# Redesigning a nanobody against an anti-sigma factor antagonist

The target was an anti-sigma factor antagonist from Actinomycetes.

Target sequence: MSPLQITVRNAASGPVLGIIGELDHTTAPQLRDLLATLTLQPGQRLVLDLGRMQFCDSSGITALIVARNHALAAQADITLAAVPAHTLRVLHIVGLDQVFRLNPDSQAATQP

Starting nanobody, numbered sequentially along the chain: EVQLVESGGGLVQAGGSLRLSCVASGITDMSGVHAWYRQPPGNERDWVATIMGGDKFYADSVKGRFTVSRDNAKNTLYLQMNSLEPEDTATYYCWDANNKIWGQGTLVTVSS

Co-folded model of the target and the binder:
């Protein structure tokens, strides 16, 4: 049983990935592999819904950066939605809360 | 024991350049998340730059002027500061996210 589950759905703005469980050095390759198969079009938005992410270490943060780089390479946007408080504190400590677009509500993150 | 020691601060005229170094001891792997912060006189610490793997991120106020880098063989983190302005005057600190430790700081004074 994998400690990480990634759900995929399509919103009008672009794909939405739900990150469920633990995102760490062991599980981060699952996200990277999924991103490699994901097609983004210019002007779309990749949303990472972190509302059910229960753990995220530095390897997990790096995987979020890989997702951002993937979106930017496709001339698309990225938003992190529903970031848990413990992860938000880590992002703040390393200044990445100023780098990522954050939205507390995953439904609102899919809107312009 | 893990320690971070900053150096390279000093007095410089506006428009000048400085290179700060942060030497880490007790760390066997510099591949984690490291950051530069600064504390202007009478103010709180502000985020300046973060390096995570091959990715580099900067506060808007320093983009295009500052470059973060590291040399894993020397366990050293660098901050190259160009086109310095009086507003860059601060004590600069390096920070290691994995060990959650700060250096002692190095003072940079930019005169007009």
């Amino acid at each position: 049983m994998s400690p990480l589950q990634i759900t995929v759905r399509n919103a009008a703005s672009g794909p939405v990935l739900g990150i469920i469980g633990e995102l760490d050095h062991t599980t981060a390759p699952q996200l990277r592999d999924l991103l490699a198969t994901l097609t983004l079009q210019p002007g779309q938005r990749l949303v990472l819904d972190l509302g059910r992410m229960q753990f995220c270490d530095s390897s997990g943060i790096t995987a979020l950066i890989v997702a951002r780089n993937h979106a930017l390479a496709a001339q698309a946007d990225i938003t992190l939605a529903a970031v848990p408080a413990h992860t938000l504190r880590v992002l703040h400590i390393v200044g990445l809360d100023q780098v990522f677009r954050l939205n507390p509500d995953s439904q609102a993150a899919t809107q312009p | 024991e893990v320690q971070l020691v900053e150096s390279g601060g000093g007095l410089v005229q506006a428009g000048g350049s400085l290179r700060l170094s942060c030497v880490a001891s007790g760390i066997t792997d510099m591949s984690g998340v490291h950051a530069w912060y600064r504390q202007p006189p009478g103010n709180e610490r502000d985020w300046v730059a973060t390096i995570m793997g091959g990715d580099k991120f900067y506060a808007d106020s320093v983009k295009g002027r500052f470059t973060v880098s590291r040399d894993n063989a020397k366990n050293t983190l660098y901050l190259q500061m160009n086109s310095l302005e009086p507003e860059d005057t601060a004590t600069y600190y390096c920070w290691d996210a994995n060990n959650k430790i700060w250096g002692q700081g190095t003072l940079v004074t930019v005169s007009s």

All structures and binding changes here came from a computer model judging predicted interfaces, and none was measured.

Round 1. With p.Phe57Tyr in CDR2, the nanobody's predicted engagement with the target faded. The change added a hydroxyl to an aromatic ring, but neither version could be placed reliably on the target, so there were no contacts to explain the decline. The starting design remained the current lead.

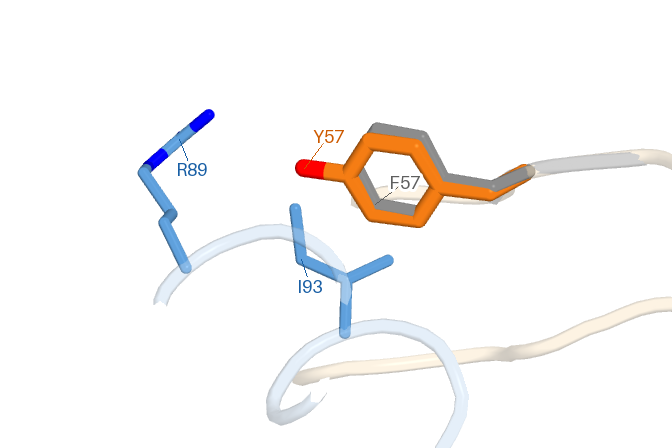
In close-ups the old side chain is gray, the new one orange and the target's residues blue; this one shows p.Phe57Tyr with target Arg89 and Ile93, the old binder laid onto the new pose. Throughout, dashed lines are the polar contacts of just the one model drawn; the text follows the consensus of the predictions, so the two can differ.

Round 2. The p.Met52Ile variant, also in CDR2, was expected to bind more tightly than the current lead. The model now settled on a pose, with Ile52 resting against the target's Thr62, Ile65 and Leu96. Isoleucine is branched and less flexible than methionine, which may have helped it seat on this largely nonpolar patch. The change was carried forward.

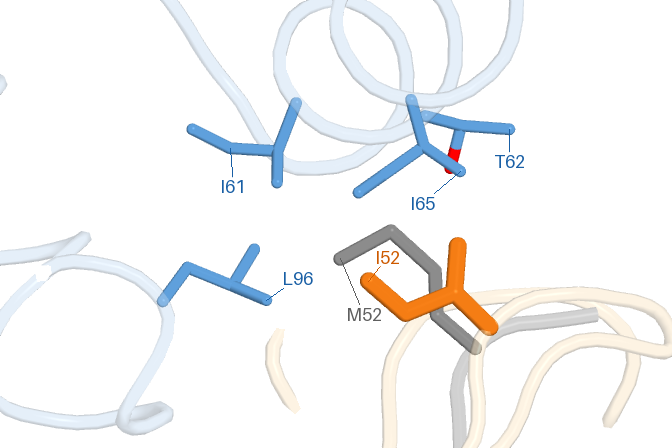
The p.Met52Ile change with target Ile61, Thr62, Ile65 and Leu96.

Round 3. Giving the binder p.Val33His in CDR1 brought a large predicted loss of binding. Val33 had nestled against the target's Ser58, Ile61 and Val94, whereas the histidine version had no dependable pose. A bigger, polar ring was probably a poor match for a spot flanked by two aliphatic side chains. Valine stayed.

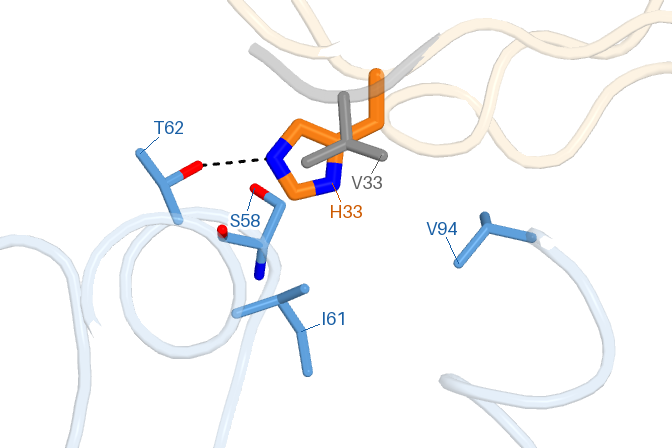
The p.Val33His change with target Ser58, Ile61, Thr62 and Val94.

Round 4. When the binder took on p.Phe57Ile together with p.Trp95Leu in CDR3, its modelled engagement was impaired. Phe57 had covered the target's Ile65, Leu96 and Val99, and isoleucine reached only the last two. Trp95 had lain against target Ile93 and Val94, while leucine merely grazed Ile93. Binder Val33 also lost target Ile61, and binder Thr50 stopped packing against target Val94. Both changes traded a broad ring for a smaller side chain, so either could have been responsible. Neither was kept.

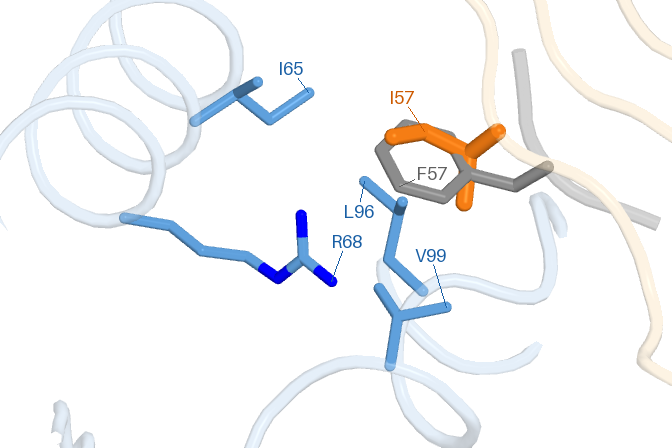
The p.Phe57Ile change with target Ile65, Arg68, Leu96 and Val99.

Round 5. The variant combining p.Asp55Tyr in CDR2 and p.Ala97Asn in CDR3 behaved in the model as a greatly improved binder. Asp55 had touched the target's Ile65 and hydrogen-bonded to its Asn69. Tyrosine gave up that bond but spread across both Thr62 and Ile65 on the target helix. Ala97 had only brushed target Ser58, whereas Asn97 sat against target Val94. Three contacts dropped away elsewhere: binder Val33 with target Ile61, binder Ile52 with target Thr62, and binder Trp95 with target Val94. The new packing plausibly outweighed these losses, though the credit could not be divided between the changes. The pair became part of the current lead.

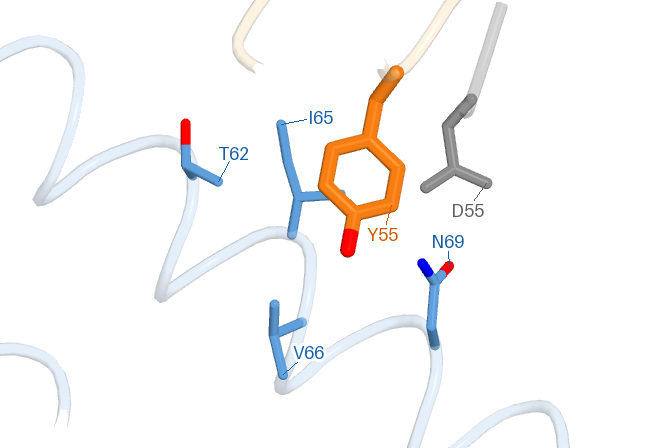
The p.Asp55Tyr change with target Thr62, Ile65, Val66 and Asn69.

Round 6. Predictions for p.Gly53Ala in CDR2 placed it about level with the current lead. The added methyl group turned a glancing touch on the target's Thr62 into proper packing. There seemed to be room for it, but the extra contact brought no clear benefit, and glycine was retained.

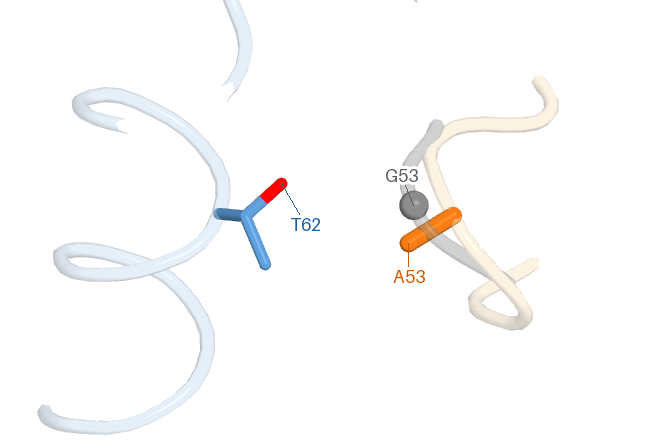
The p.Gly53Ala change with target Thr62.

Round 7. With p.Gly32Ala in CDR1 and p.Tyr55Glu, predicted engagement weakened. Gly32 had skimmed the target's Ser58, and alanine made no consistent contact. Glu55 kept target Ile65 and hydrogen-bonded to target Asn69, as aspartate once had, but let go of Thr62. This suggested that the bond was a poor substitute for the ring's packing, although the alanine may also have contributed. Both changes were dropped.

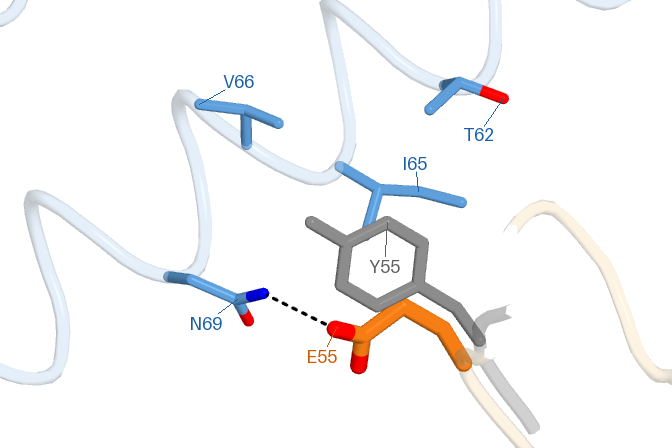
The p.Tyr55Glu change with target Thr62, Ile65, Val66 and Asn69.

Round 8. The variant carrying p.Ile52Val and p.Tyr55Val was expected to bind less tightly than the current lead. Ile52 had been contacting the target's Ser58, Ile61 and Ile65, and the shorter valine met Thr62 and Ile65 instead. Val55 held only target Ile65. Binder Val33 regained target Ile61, and binder Asn97 and Asn98 each formed a hydrogen bond to target Ser58. Those gains apparently did not make up for shrinking two CDR2 side chains at once, and the lead was unchanged.

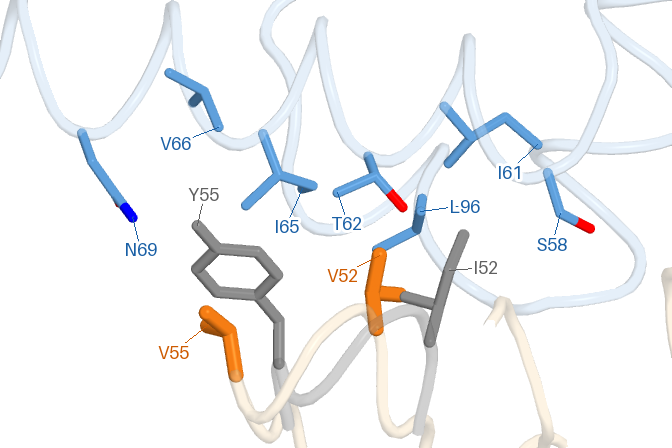
The p.Ile52Val and p.Tyr55Val changes with target Ser58, Ile61, Thr62, Ile65, Val66, Asn69 and Leu96.

Round 9. Introducing p.Tyr55Thr alone produced a large loss of modelled binding. Threonine touched the target's Ile65 but no longer its Thr62. Binder Ile52 traded target Ile61 for Thr62 and Leu96, and binder Asn97 gained a hydrogen bond to target Ser58. As a single change, this showed that Tyr55 mattered to the prediction, probably because a short side chain could not cover the same stretch of helix. Tyrosine stayed.

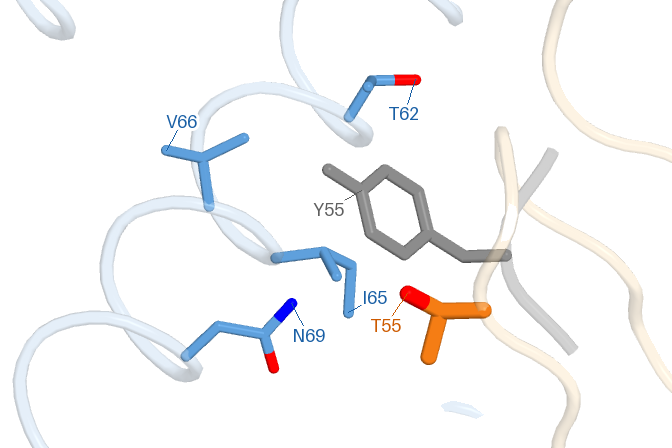
The p.Tyr55Thr change with target Thr62, Ile65, Val66 and Asn69.

Round 10. Once the binder took on p.Phe57Val, its computed engagement was reduced. Like isoleucine in round 4, valine kept the target's Leu96 and Val99 and lost Ile65. New contacts from binder Trp47 to target Val99 and from binder Tyr55 to target Val66 did not compensate. Being hydrophobic seemed insufficient here without the reach of the phenyl ring, so Phe57 was retained.

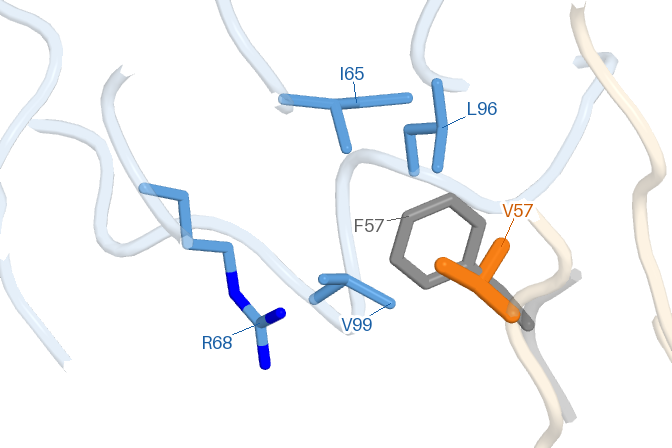
The p.Phe57Val change with target Ile65, Arg68, Leu96 and Val99.

Round 11. Variant p.Tyr55Leu behaved in the predictions as a severely compromised binder. Leucine stayed on the target's Ile65 and lost Thr62, just as threonine had. A sizeable nonpolar side chain thus failed to stand in for tyrosine, hinting that the ring's length and flat shape counted for more than greasiness alone. The change was discarded.

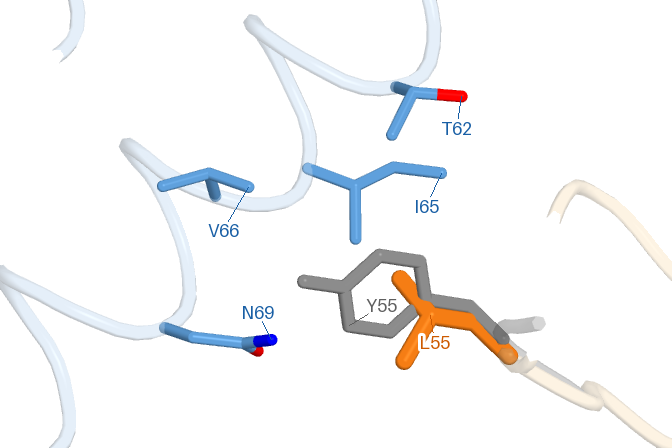
The p.Tyr55Leu change with target Thr62, Ile65, Val66 and Asn69.

Round 12. The model placed p.Thr50Asp in CDR2, paired with p.Asn97Met, far below the current lead. Both original residues had packed against the target's Val94, and Thr50 had also hydrogen-bonded to its backbone. The variant had no trustworthy pose. Aspartate would put a charge beside a nonpolar residue and could not donate a hydrogen bond as threonine's hydroxyl can, but the longer methionine might equally have disturbed the fit. Neither change was carried forward.

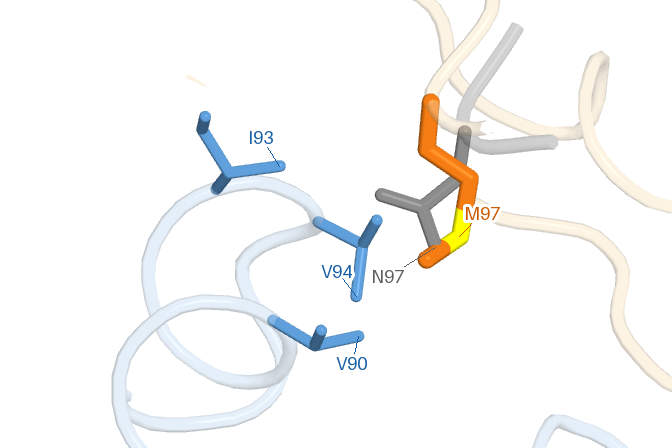
The p.Asn97Met change with target Val90, Ile93 and Val94, the variant laid onto the earlier design's pose.

Round 13. With p.Gly32Gln and p.Phe57Met, the variant's expected engagement declined. Gln32 lost glycine's faint touch on the target's Ser58 and found no lasting replacement. Met57 reached the same target residues as phenylalanine, namely Ile65, Leu96 and Val99, and binder Tyr55 added target Val66. The contacts therefore did not explain the result. A flexible chain may have packed less well than a rigid ring, or the CDR1 loop may have needed its glycine. The lead stood.

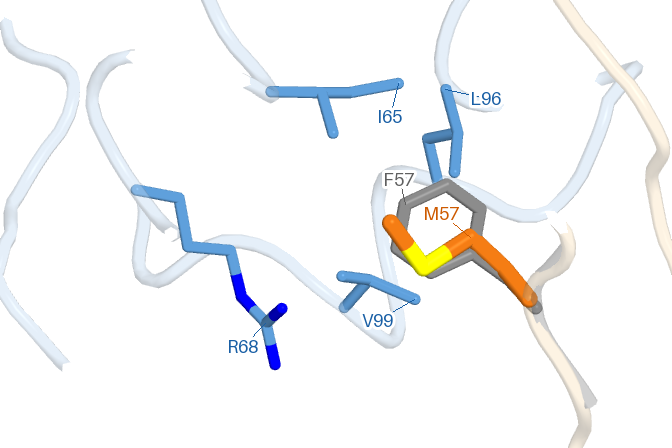
The p.Phe57Met change with target Ile65, Arg68, Leu96 and Val99.

Round 14. The p.Thr50Trp variant was predicted to bind far less tightly than the current lead. Threonine's packing and backbone hydrogen bond at the target's Val94 gave way to a complex that the model could not position with confidence. The bulky indole probably did not fit where a small hydroxyl-bearing side chain had sat so close to the target's main chain. This time position 50 had been changed alone, making a clearer case for keeping Thr50.

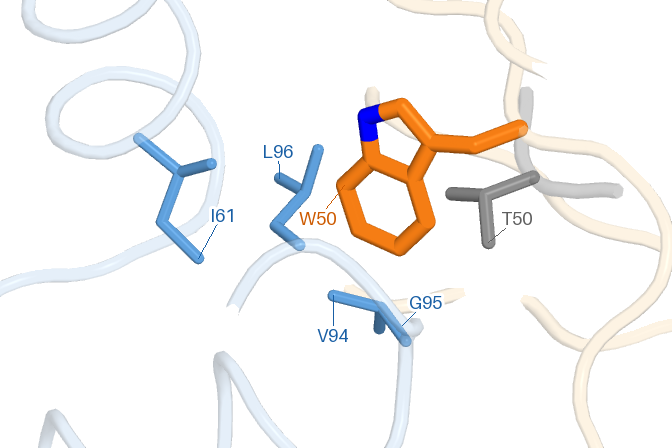
The p.Thr50Trp change with target Ile61, Val94, Gly95 and Leu96.

Round 15. Giving the binder p.Val33Ile resulted in a predicted improvement in binding. Isoleucine touched the same target residues as valine, Ser58 and Val94, so no new partner accounted for the gain. Its extra carbon may have filled the space more snugly while preserving the branched, nonpolar character that histidine lacked in round 3. This variant became the current lead.

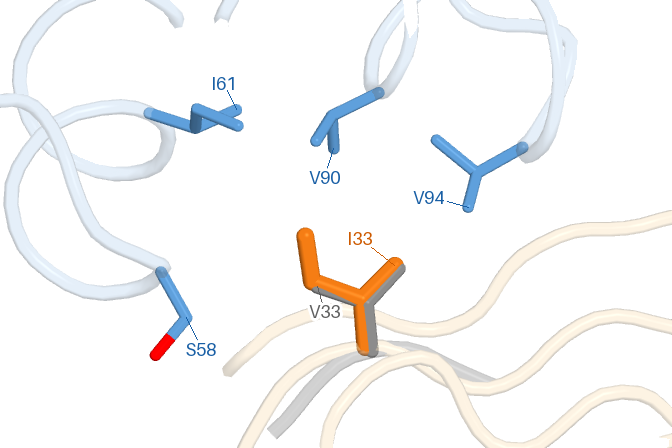
The p.Val33Ile change with target Ser58, Ile61, Val90 and Val94.

Round 16. When the binder took on p.Phe57Ser, its modelled engagement was badly impaired. Serine lost the target's Ile65 and scarcely reached Leu96 and Val99. Binder Ile52 also slipped off target Ile65 and picked up Thr62, while binder Trp47 gained target Val99. A small polar residue presumably left this hydrophobic patch poorly covered, in keeping with a steeper fall than valine had caused. Phenylalanine stayed.

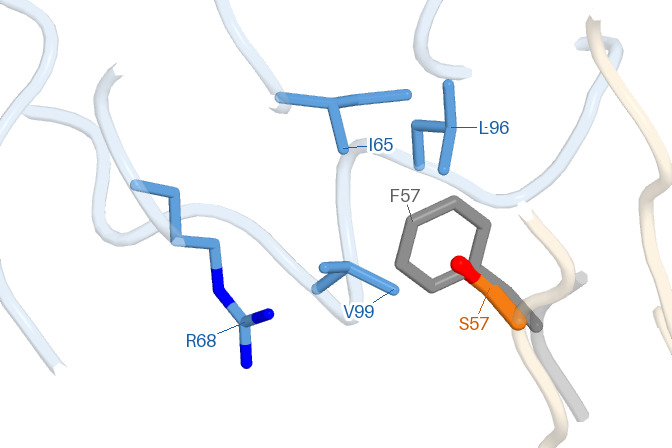
The p.Phe57Ser change with target Ile65, Arg68, Leu96 and Val99.

Round 17. Variant p.Tyr55Met behaved as a weaker binder in the model. In the current lead, Tyr55 spanned the target's Thr62, Ile65 and Val66, while methionine held only Ile65. Its long chain may have softened the loss compared with leucine or threonine, although the contacts did not show why. The change was not adopted.

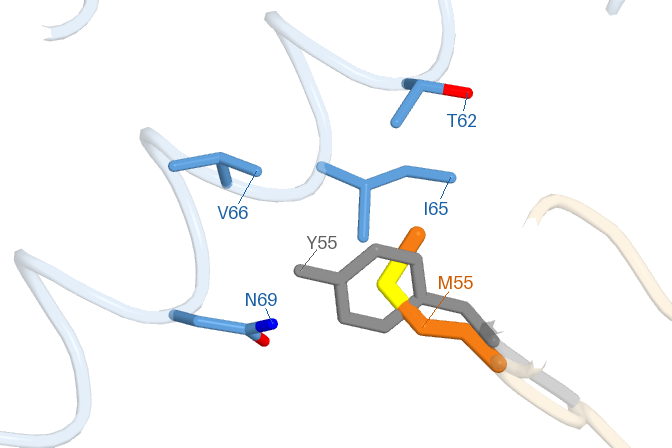
The p.Tyr55Met change with target Thr62, Ile65, Val66 and Asn69.

The best design overall was the one from round 15, carrying p.Val33Ile, p.Met52Ile, p.Asp55Tyr and p.Ala97Asn. It had a confidently modelled interface and was predicted to bind far better than the starting nanobody.

Final sequence: EVQLVESGGGLVQAGGSLRLSCVASGITDMSGIHAWYRQPPGNERDWVATIIGGYKFYADSVKGRFTVSRDNAKNTLYLQMNSLEPEDTATYYCWDNNNKIWGQGTLVTVSS

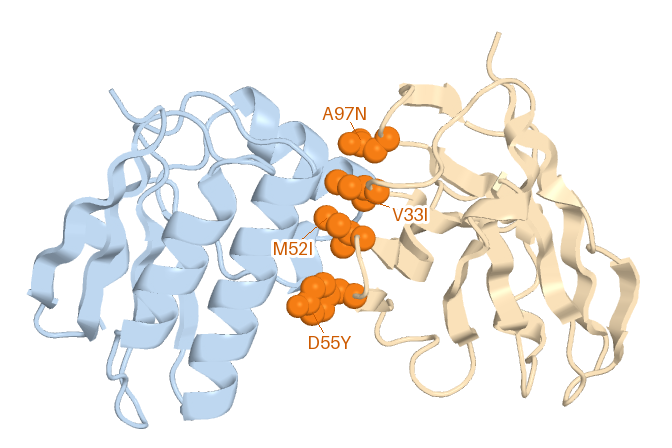
The whole final complex, with the target in pale blue, the binder in pale orange and the side chains that differ from the start as orange spheres.

The predictions favored a binder that covered two neighboring, mostly hydrophobic stretches of the target. On the helix running through target Ile61, Thr62, Ile65 and Val66, they favored a branched isoleucine at binder position 52 and a broad tyrosine ring at 55. Phenylalanine at binder position 57 bridged from that helix to target Leu96 and Val99.

The second stretch centered on the target's Ile93 and Val94. Binder Ile33 and Asn97 packed against Val94, and binder Trp95 against Ile93. Position 33 did best with a branched, nonpolar side chain, while the preferences at 95 and 97 were never tested in isolation. The binder's small Thr50 hydrogen-bonded to the backbone of target Val94. Its framework residues Tyr37 and Trp47, which were never varied, added packing and hydrogen bonds to the backbone of target Ile93 and Val94, respectively.

The predictions argued against replacing the binder's rings at 55 and 57 with aliphatic or small polar side chains, and against histidine at 33 or bulk at 50. A charge at 50 was also suspect, though it was tried only in a pair. Added side-chain hydrogen bonds to target Ser58 or Asn69 never rescued a variant that had given up Tyr55. Above all, the model favored well-fitted nonpolar and aromatic packing, with hydrogen bonds to the target's backbone alongside it.